An exposed β-strand poses a double chemical problem: its backbone amides need hydrogen-bond partners, while the nonpolar side chains around it need shelter from water. The site on Craniofacial development protein 2-like, from Silurus, presented two such strands, bordered by charged helices and loops.

Target sequence: MTGKGREIADMMERRKVDMLCVQEIKWKGSKARNIGGGFKLFYYGVDEKRNGIGVILKEEYSKRVVEVKRVSDRVIIMKLEIGGMMINVMSDYAPQVGCEMEQKVRFWSKLDEVVDGIPTNERLVIGTDFNGHVGEGN

Starting 64-residue minibinder: LRILFENGKYQVIFYAVRNGKRLIPFIVPAESEEQAERIARRLARRYRGNAYIYDVEKDRVRKV

Backbone model:
């Protein structure tokens, strides 16, 4: 039994959080799984050792998921229908400061491309993790 | 619909202006208020918008 999933579910319930963007889930695969407490995790990971991106939803919202795009191991986007409105939630994990410039450019270009492809009459929220390095040194 | 990141004592909420009128919130976790302000400045270099810092523990938000 994993204590981490339950702890997250308890926190989400306590703070009345409907959706949580998560990163560094070090699980291989492209799955949706229950984590307890009435919450469900949608994730994508290439391997068990690094990266991994996901979104945790209250179960009532998981039933409203229209589409899940696993763009890469750094970008996942979900579309939900709530009350006749389409809401897009993106969870992303920006490359570390030390990564090659090409990798950084590719990531930000891809993110902008995805954002531009979302109809303006739909809502979009972006959860971005800057990979901890934003606060280091310089 | 309340959306947060997994961790961070603070969360930067940056409302980016897209296509002239569209507000797109970026939500970014931070370990300290200083880091949160740095993140807000970095987002402001890439996007036009307004930044807020949410103190998760105190459940308070302020504009940057």
């Amino acid at each position: 039994m994993t204590g981490k999933g339950r702890e997250i579910a308890d926190m989400m319930e306590r703070r009345k959080v409907d959706m949580l963007c998560v990163q560094e889930i070090k699980w291989k695969g492209s799955k949706a799984r229950n984590i307890g407490g009435g919450f469900k995790l949608f994730y994508y990971g290439v391997d068990e050792k690094r990266n991994g991106i996901g979104v945790i939803l209250k179960e009532e919202y998981s039933k409203r998921v229209v589409e899940v795009k696993r763009v890469s191991d750094r970008v996942i986007i979900m579309k939900l229908e709530i009350g006749g409105m389409m809401i897009n939630v993106m969870s992303d994990y920006a490359p570390q400061v030390g990564c090659e410039m090409e990798q950084k450019v590719r990531f930000w270009s891809k993110l902008d491309e995805v954002v531009d492809g979302i109809p303006t009459n739909e809502r979009l929220v972006i959860g971005t993790d800057f990979n901890g390095h934003v606060g280091e040194g310089n | 619909l309340r959306i947060l990141f997994e961790n961070g004592k603070y969360q930067v909420i940056f409302y980016a202006v897209r296509n002239g009128k569209r507000l797109i919130p970026f939500i970014v976790p931070a370990e300290s208020e200083e880091q949160a302000e740095r993140i807000a400045r970095r987002l402001a270099r890439r996007y036009r918008g307004n930044a807020y810092i949410y103190d998760v523990e105190k459940d308070r938000v302020r504009k940057v």

All structures and binding changes described here were computed, not measured. The binder's first strand paired with the target's M19 and C21, and its third with the target's I126 and T128. Each round made one swap in the working design, the best so far.

Round 1 tried L4Y in the binder's first strand, where leucine touched target V17 and made backbone hydrogen bonds to M19 and C21. The swap was predicted to be severely damaging. No reliable complex emerged; perhaps the large, polar-tipped ring did not fit.

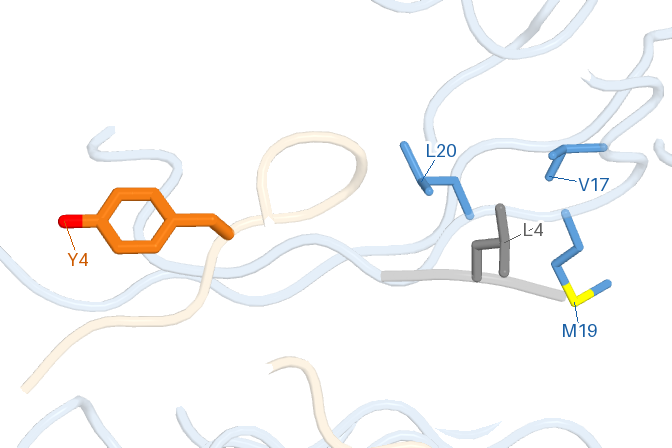
L4Y is overlaid on the earlier pose, with the old side chain gray, the new one orange, and target V17, M19 and L20 blue. Here and below, any dashes link polar atoms that lie close in one sampled model; the text counts only contacts that most of the models share.

In round 2, V28Y replaced a third-strand valine lying against target T128 and F130. This variant was predicted to bind far more weakly. Its placement was uncertain, so crowding by tyrosine is only a possible explanation.

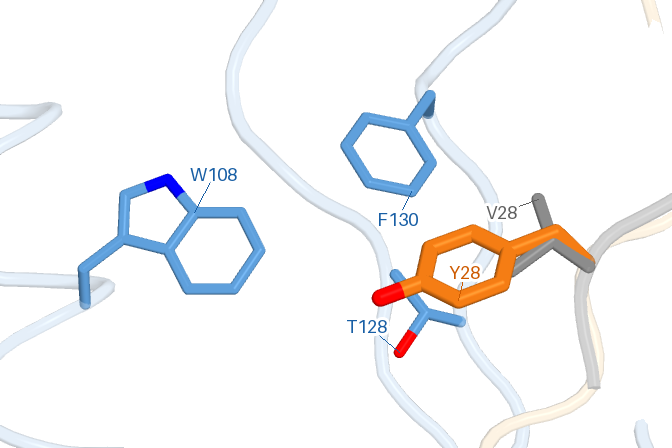
V28Y is overlaid on the earlier pose beside target W108, T128 and F130.

Round 3 made R2Y at a loop arginine that touched target V17 and hydrogen-bonded through its backbone to D18 and M19. The change was computed to be unfavorable. With no dependable pose, contacts could not explain why.

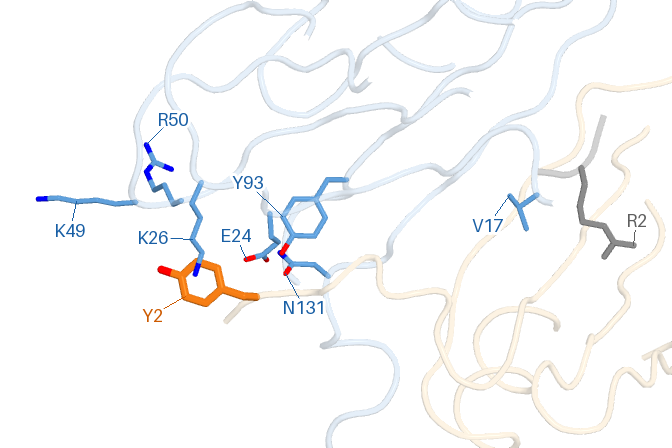
R2Y is superimposed on the earlier pose, with target residues including V17, E24 and K26.

Round 4, F26L, altered a third-strand residue resting on target I126. It was predicted to diminish binding. The complex could not be modelled confidently, but leucine may cover this nonpolar surface less well than a broad ring.

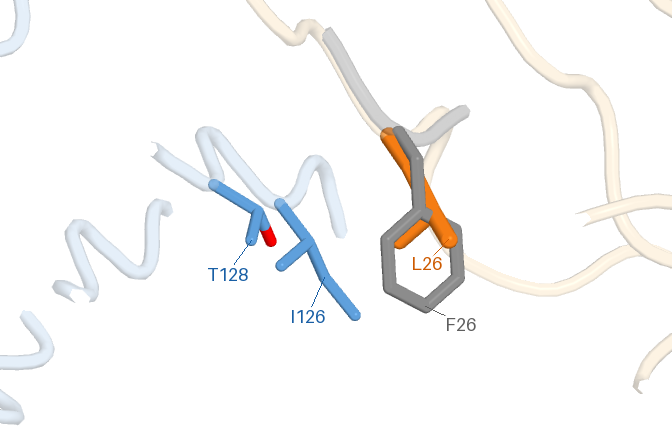
F26L is laid onto the earlier pose near target I126 and T128.

Round 5 introduced N19D at a binder loop position without lasting target contact. The swap was computed to be highly unfavorable. No trustworthy pose resulted, leaving the cause unclear, although the added charge might have disturbed the loop.

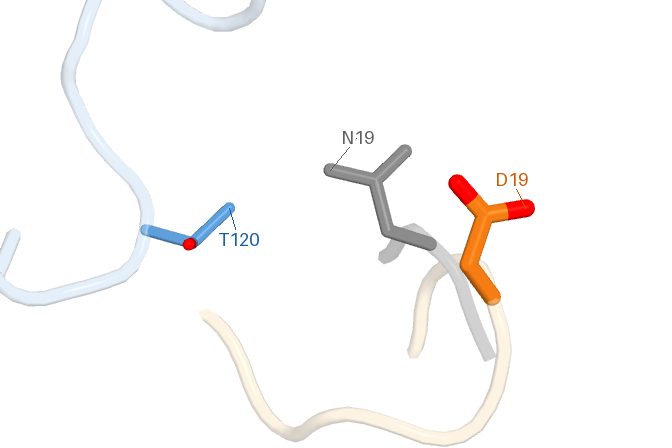
N19D is laid onto the earlier pose near target T120.

Round 6 tested P25E in the third strand, where proline touched target V125 and paired with the backbone of I126. The swap was predicted to boost binding and entered the working design. Glutamate kept both contacts and added a backbone hydrogen bond to target L124, while binder R18 and R22 rearranged their contacts. Supplying the backbone NH that proline lacks, together with a negative charge near target R123, probably suited this strand.

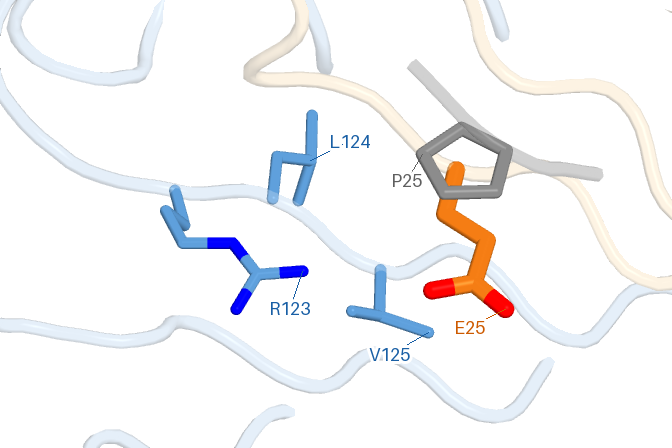
P25E appears with target R123, L124 and V125.

In round 7, E6Y changed a loop glutamate that touched target L20 and V22 and paired with the backbone of C21. It was predicted to be tolerated, without clear gain, and was not kept. Tyrosine preserved those contacts and also reached target K4 and I8, suggesting that extra coverage here was worth little.

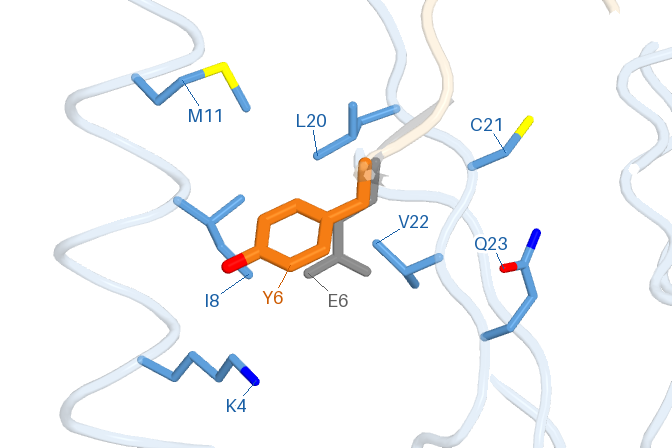
E6Y is shown with target residues including K4, I8, L20 and V22.

Round 8 tried E6V on the same glutamate beside target L20 and V22. Predicted binding was essentially unchanged, and glutamate stayed. Valine retained the packing and the backbone bond to target C21, which seemed to matter more than side-chain identity.

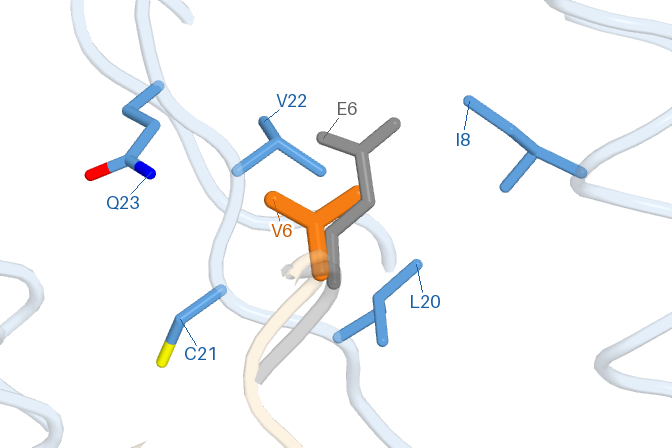
E6V is shown with target residues including L20, C21 and V22.

Round 9 made L4A, trimming the leucine that lay against target V17. The swap was computed to be neutral and was not adopted. Alanine still touched V17 and paired with target M19 and C21, although binder Y54 lost a hydrogen bond to target R15. Taken with L4Y, this suggested a position that could spare bulk but not readily accept more.

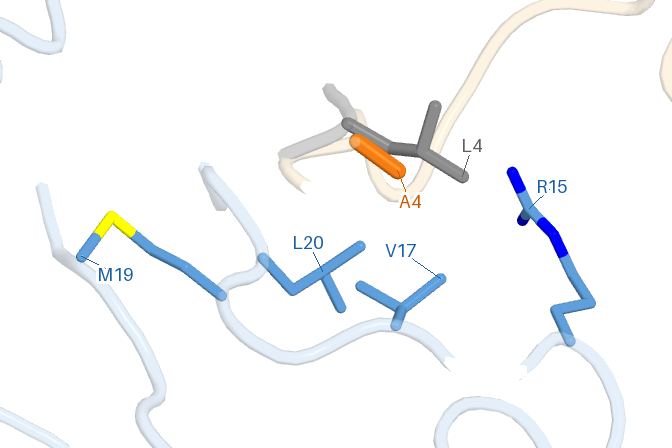
L4A appears with target R15, V17, M19 and L20.

In round 10, R18Y replaced a second-strand arginine that touched target V115 and T120 and hydrogen-bonded to the backbones of V115 and I118. The swap was predicted to be advantageous and was carried forward. Tyrosine lay against V115 and hydrogen-bonded to target D112, which lost its salt bridge to binder R46. Binder R22 gained bonds to the target backbone at I118 and E122, while binder L23 lost its pairing with target L124. A ring with a hydroxyl plausibly suited this partly nonpolar, partly acidic helix.

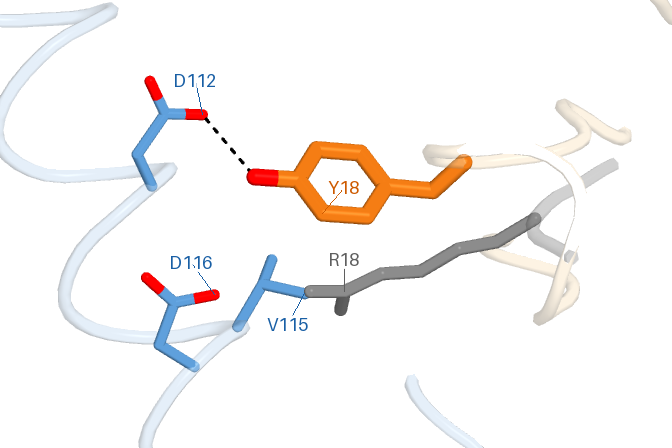
R18Y is shown with target D112, V115 and D116, the old binder overlaid on the new pose.

Round 11 tested L43V in the binder's helix, where leucine only grazed target W108 and F130. The variant was predicted to bind more weakly. Valine brushed target V134 instead, and several contacts disappeared, including that of binder R46 with W108. Shorter and less suited to helices, valine may have unsettled the local packing.

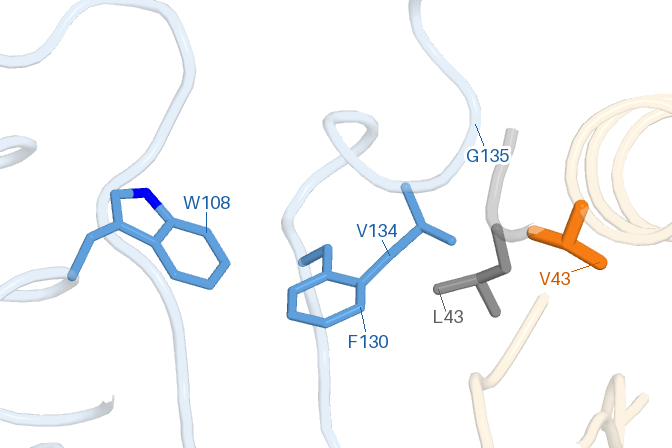
L43V appears with target W108, F130, V134 and G135.

Round 12, F5H, changed a first-strand phenylalanine lying among target C21, Q23, G127, T128 and D129. It was computed to be favorable and joined the working design. Histidine touched only Q23 and G127 but formed a hydrogen bond to Q23. In these fairly polar surroundings, a matched polar group apparently outweighed broader packing.

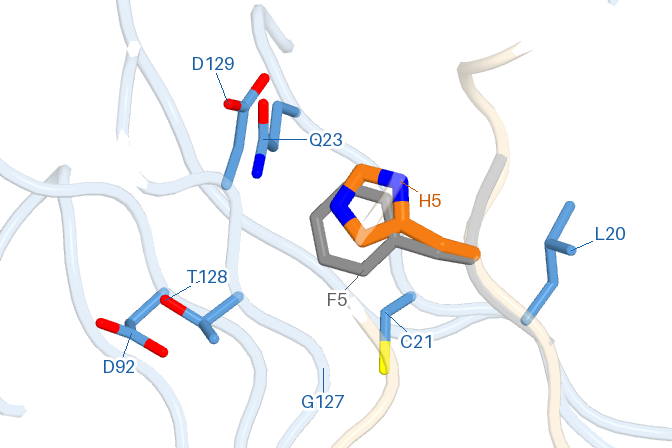
F5H is shown with target residues including C21, Q23, G127 and D129.

Round 13 made I27F in the third strand, where isoleucine touched target V125 and paired with the backbones of I126 and T128. The swap was predicted to diminish binding sharply. Phenylalanine kept all these interactions, so the contacts did not explain the loss. A compact, β-branched residue may simply support this strand better.

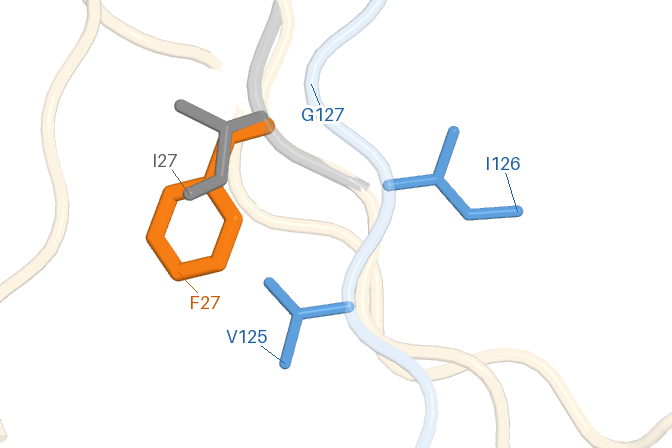
I27F appears with target V125, I126 and G127.

In round 14, E57D shortened a loop glutamate in marginal contact with target R15. It was predicted to be tolerated but offered no advantage, and was left out. Aspartate likewise only skimmed R15, so conserving the charge at this peripheral position probably changed little.

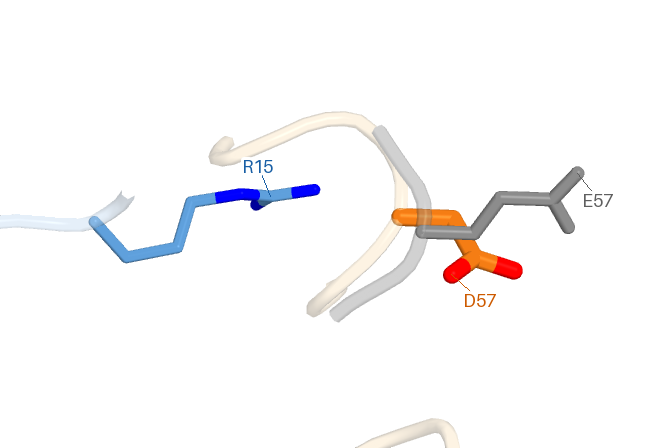
E57D is shown beside target R15.

Round 15 tried E25L. By then, this glutamate formed a salt bridge with target R123, besides touching V125 and pairing with L124 and I126. The variant was predicted to bind much more weakly. Leucine preserved the backbone bonds and packing but lost the salt bridge, and binder Y18 lost its hydrogen bond to target D112. Glutamate's advantage over proline therefore seemed to depend on its charge, and not merely on a backbone NH.

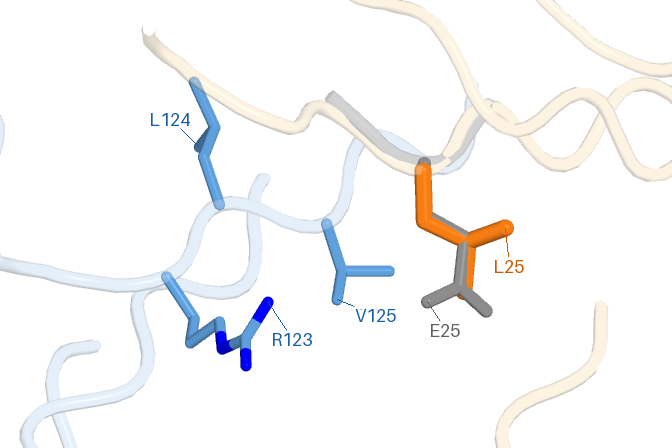
E25L appears with target R123, L124 and V125.

Round 16, I24V, trimmed a third-strand isoleucine that touched target V115, L124 and I126. The swap was computed to be roughly neutral, and isoleucine stayed. Valine no longer reached V115, but binder R22 now did, and binder Y18 gained packing against target L111 and D112, perhaps compensating.

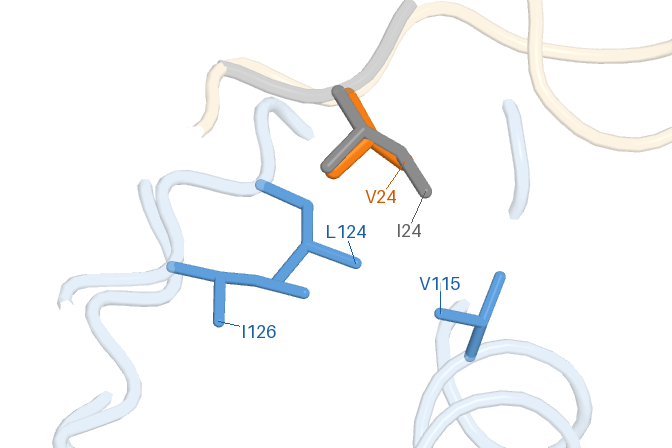
I24V is shown with target V115, L124 and I126.

The best design overall combined P25E, R18Y and F5H. Its interface was modelled with confidence, and it was predicted to bind far more tightly than the starting design.

Final sequence: LRILHENGKYQVIFYAVYNGKRLIEFIVPAESEEQAERIARRLARRYRGNAYIYDVEKDRVRKV

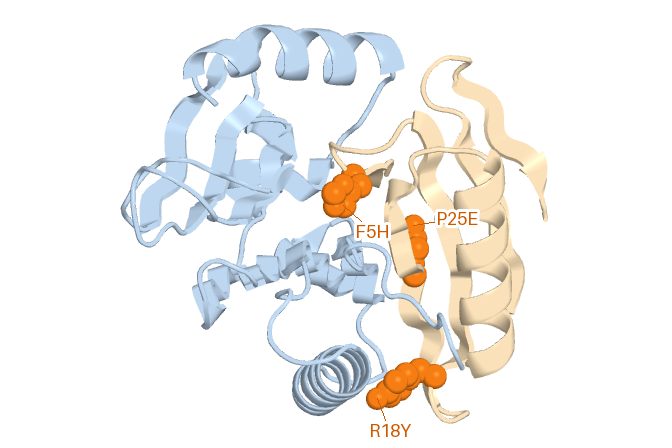
The final complex shows the target in pale blue and the binder in pale orange, with the side chains changed by F5H, R18Y and P25E as orange spheres.

For this target, the predictions favored an interface built on backbone pairing, with binder positions 2, 4 and 6 along target D18 to C21, and binder positions 25 and 27 along target L124 to T128. Around that frame they favored matched polar groups: histidine at 5 for target Q23, tyrosine at 18 for target D112 and V115, and glutamate at 25 for target R123. The binder's nonpolar contacts were best served by phenylalanine at 26, β-branched residues at 27 and 28, and leucine at 43.

Binder positions 6, 24 and 57 allowed some variation, as did position 4 toward a smaller residue. The predictions argued against tyrosine at 2, 4 or 28, phenylalanine at 27, aspartate at 19, shrinking the side chains at 26 or 43, and trading the charge at 25 for a nonpolar group.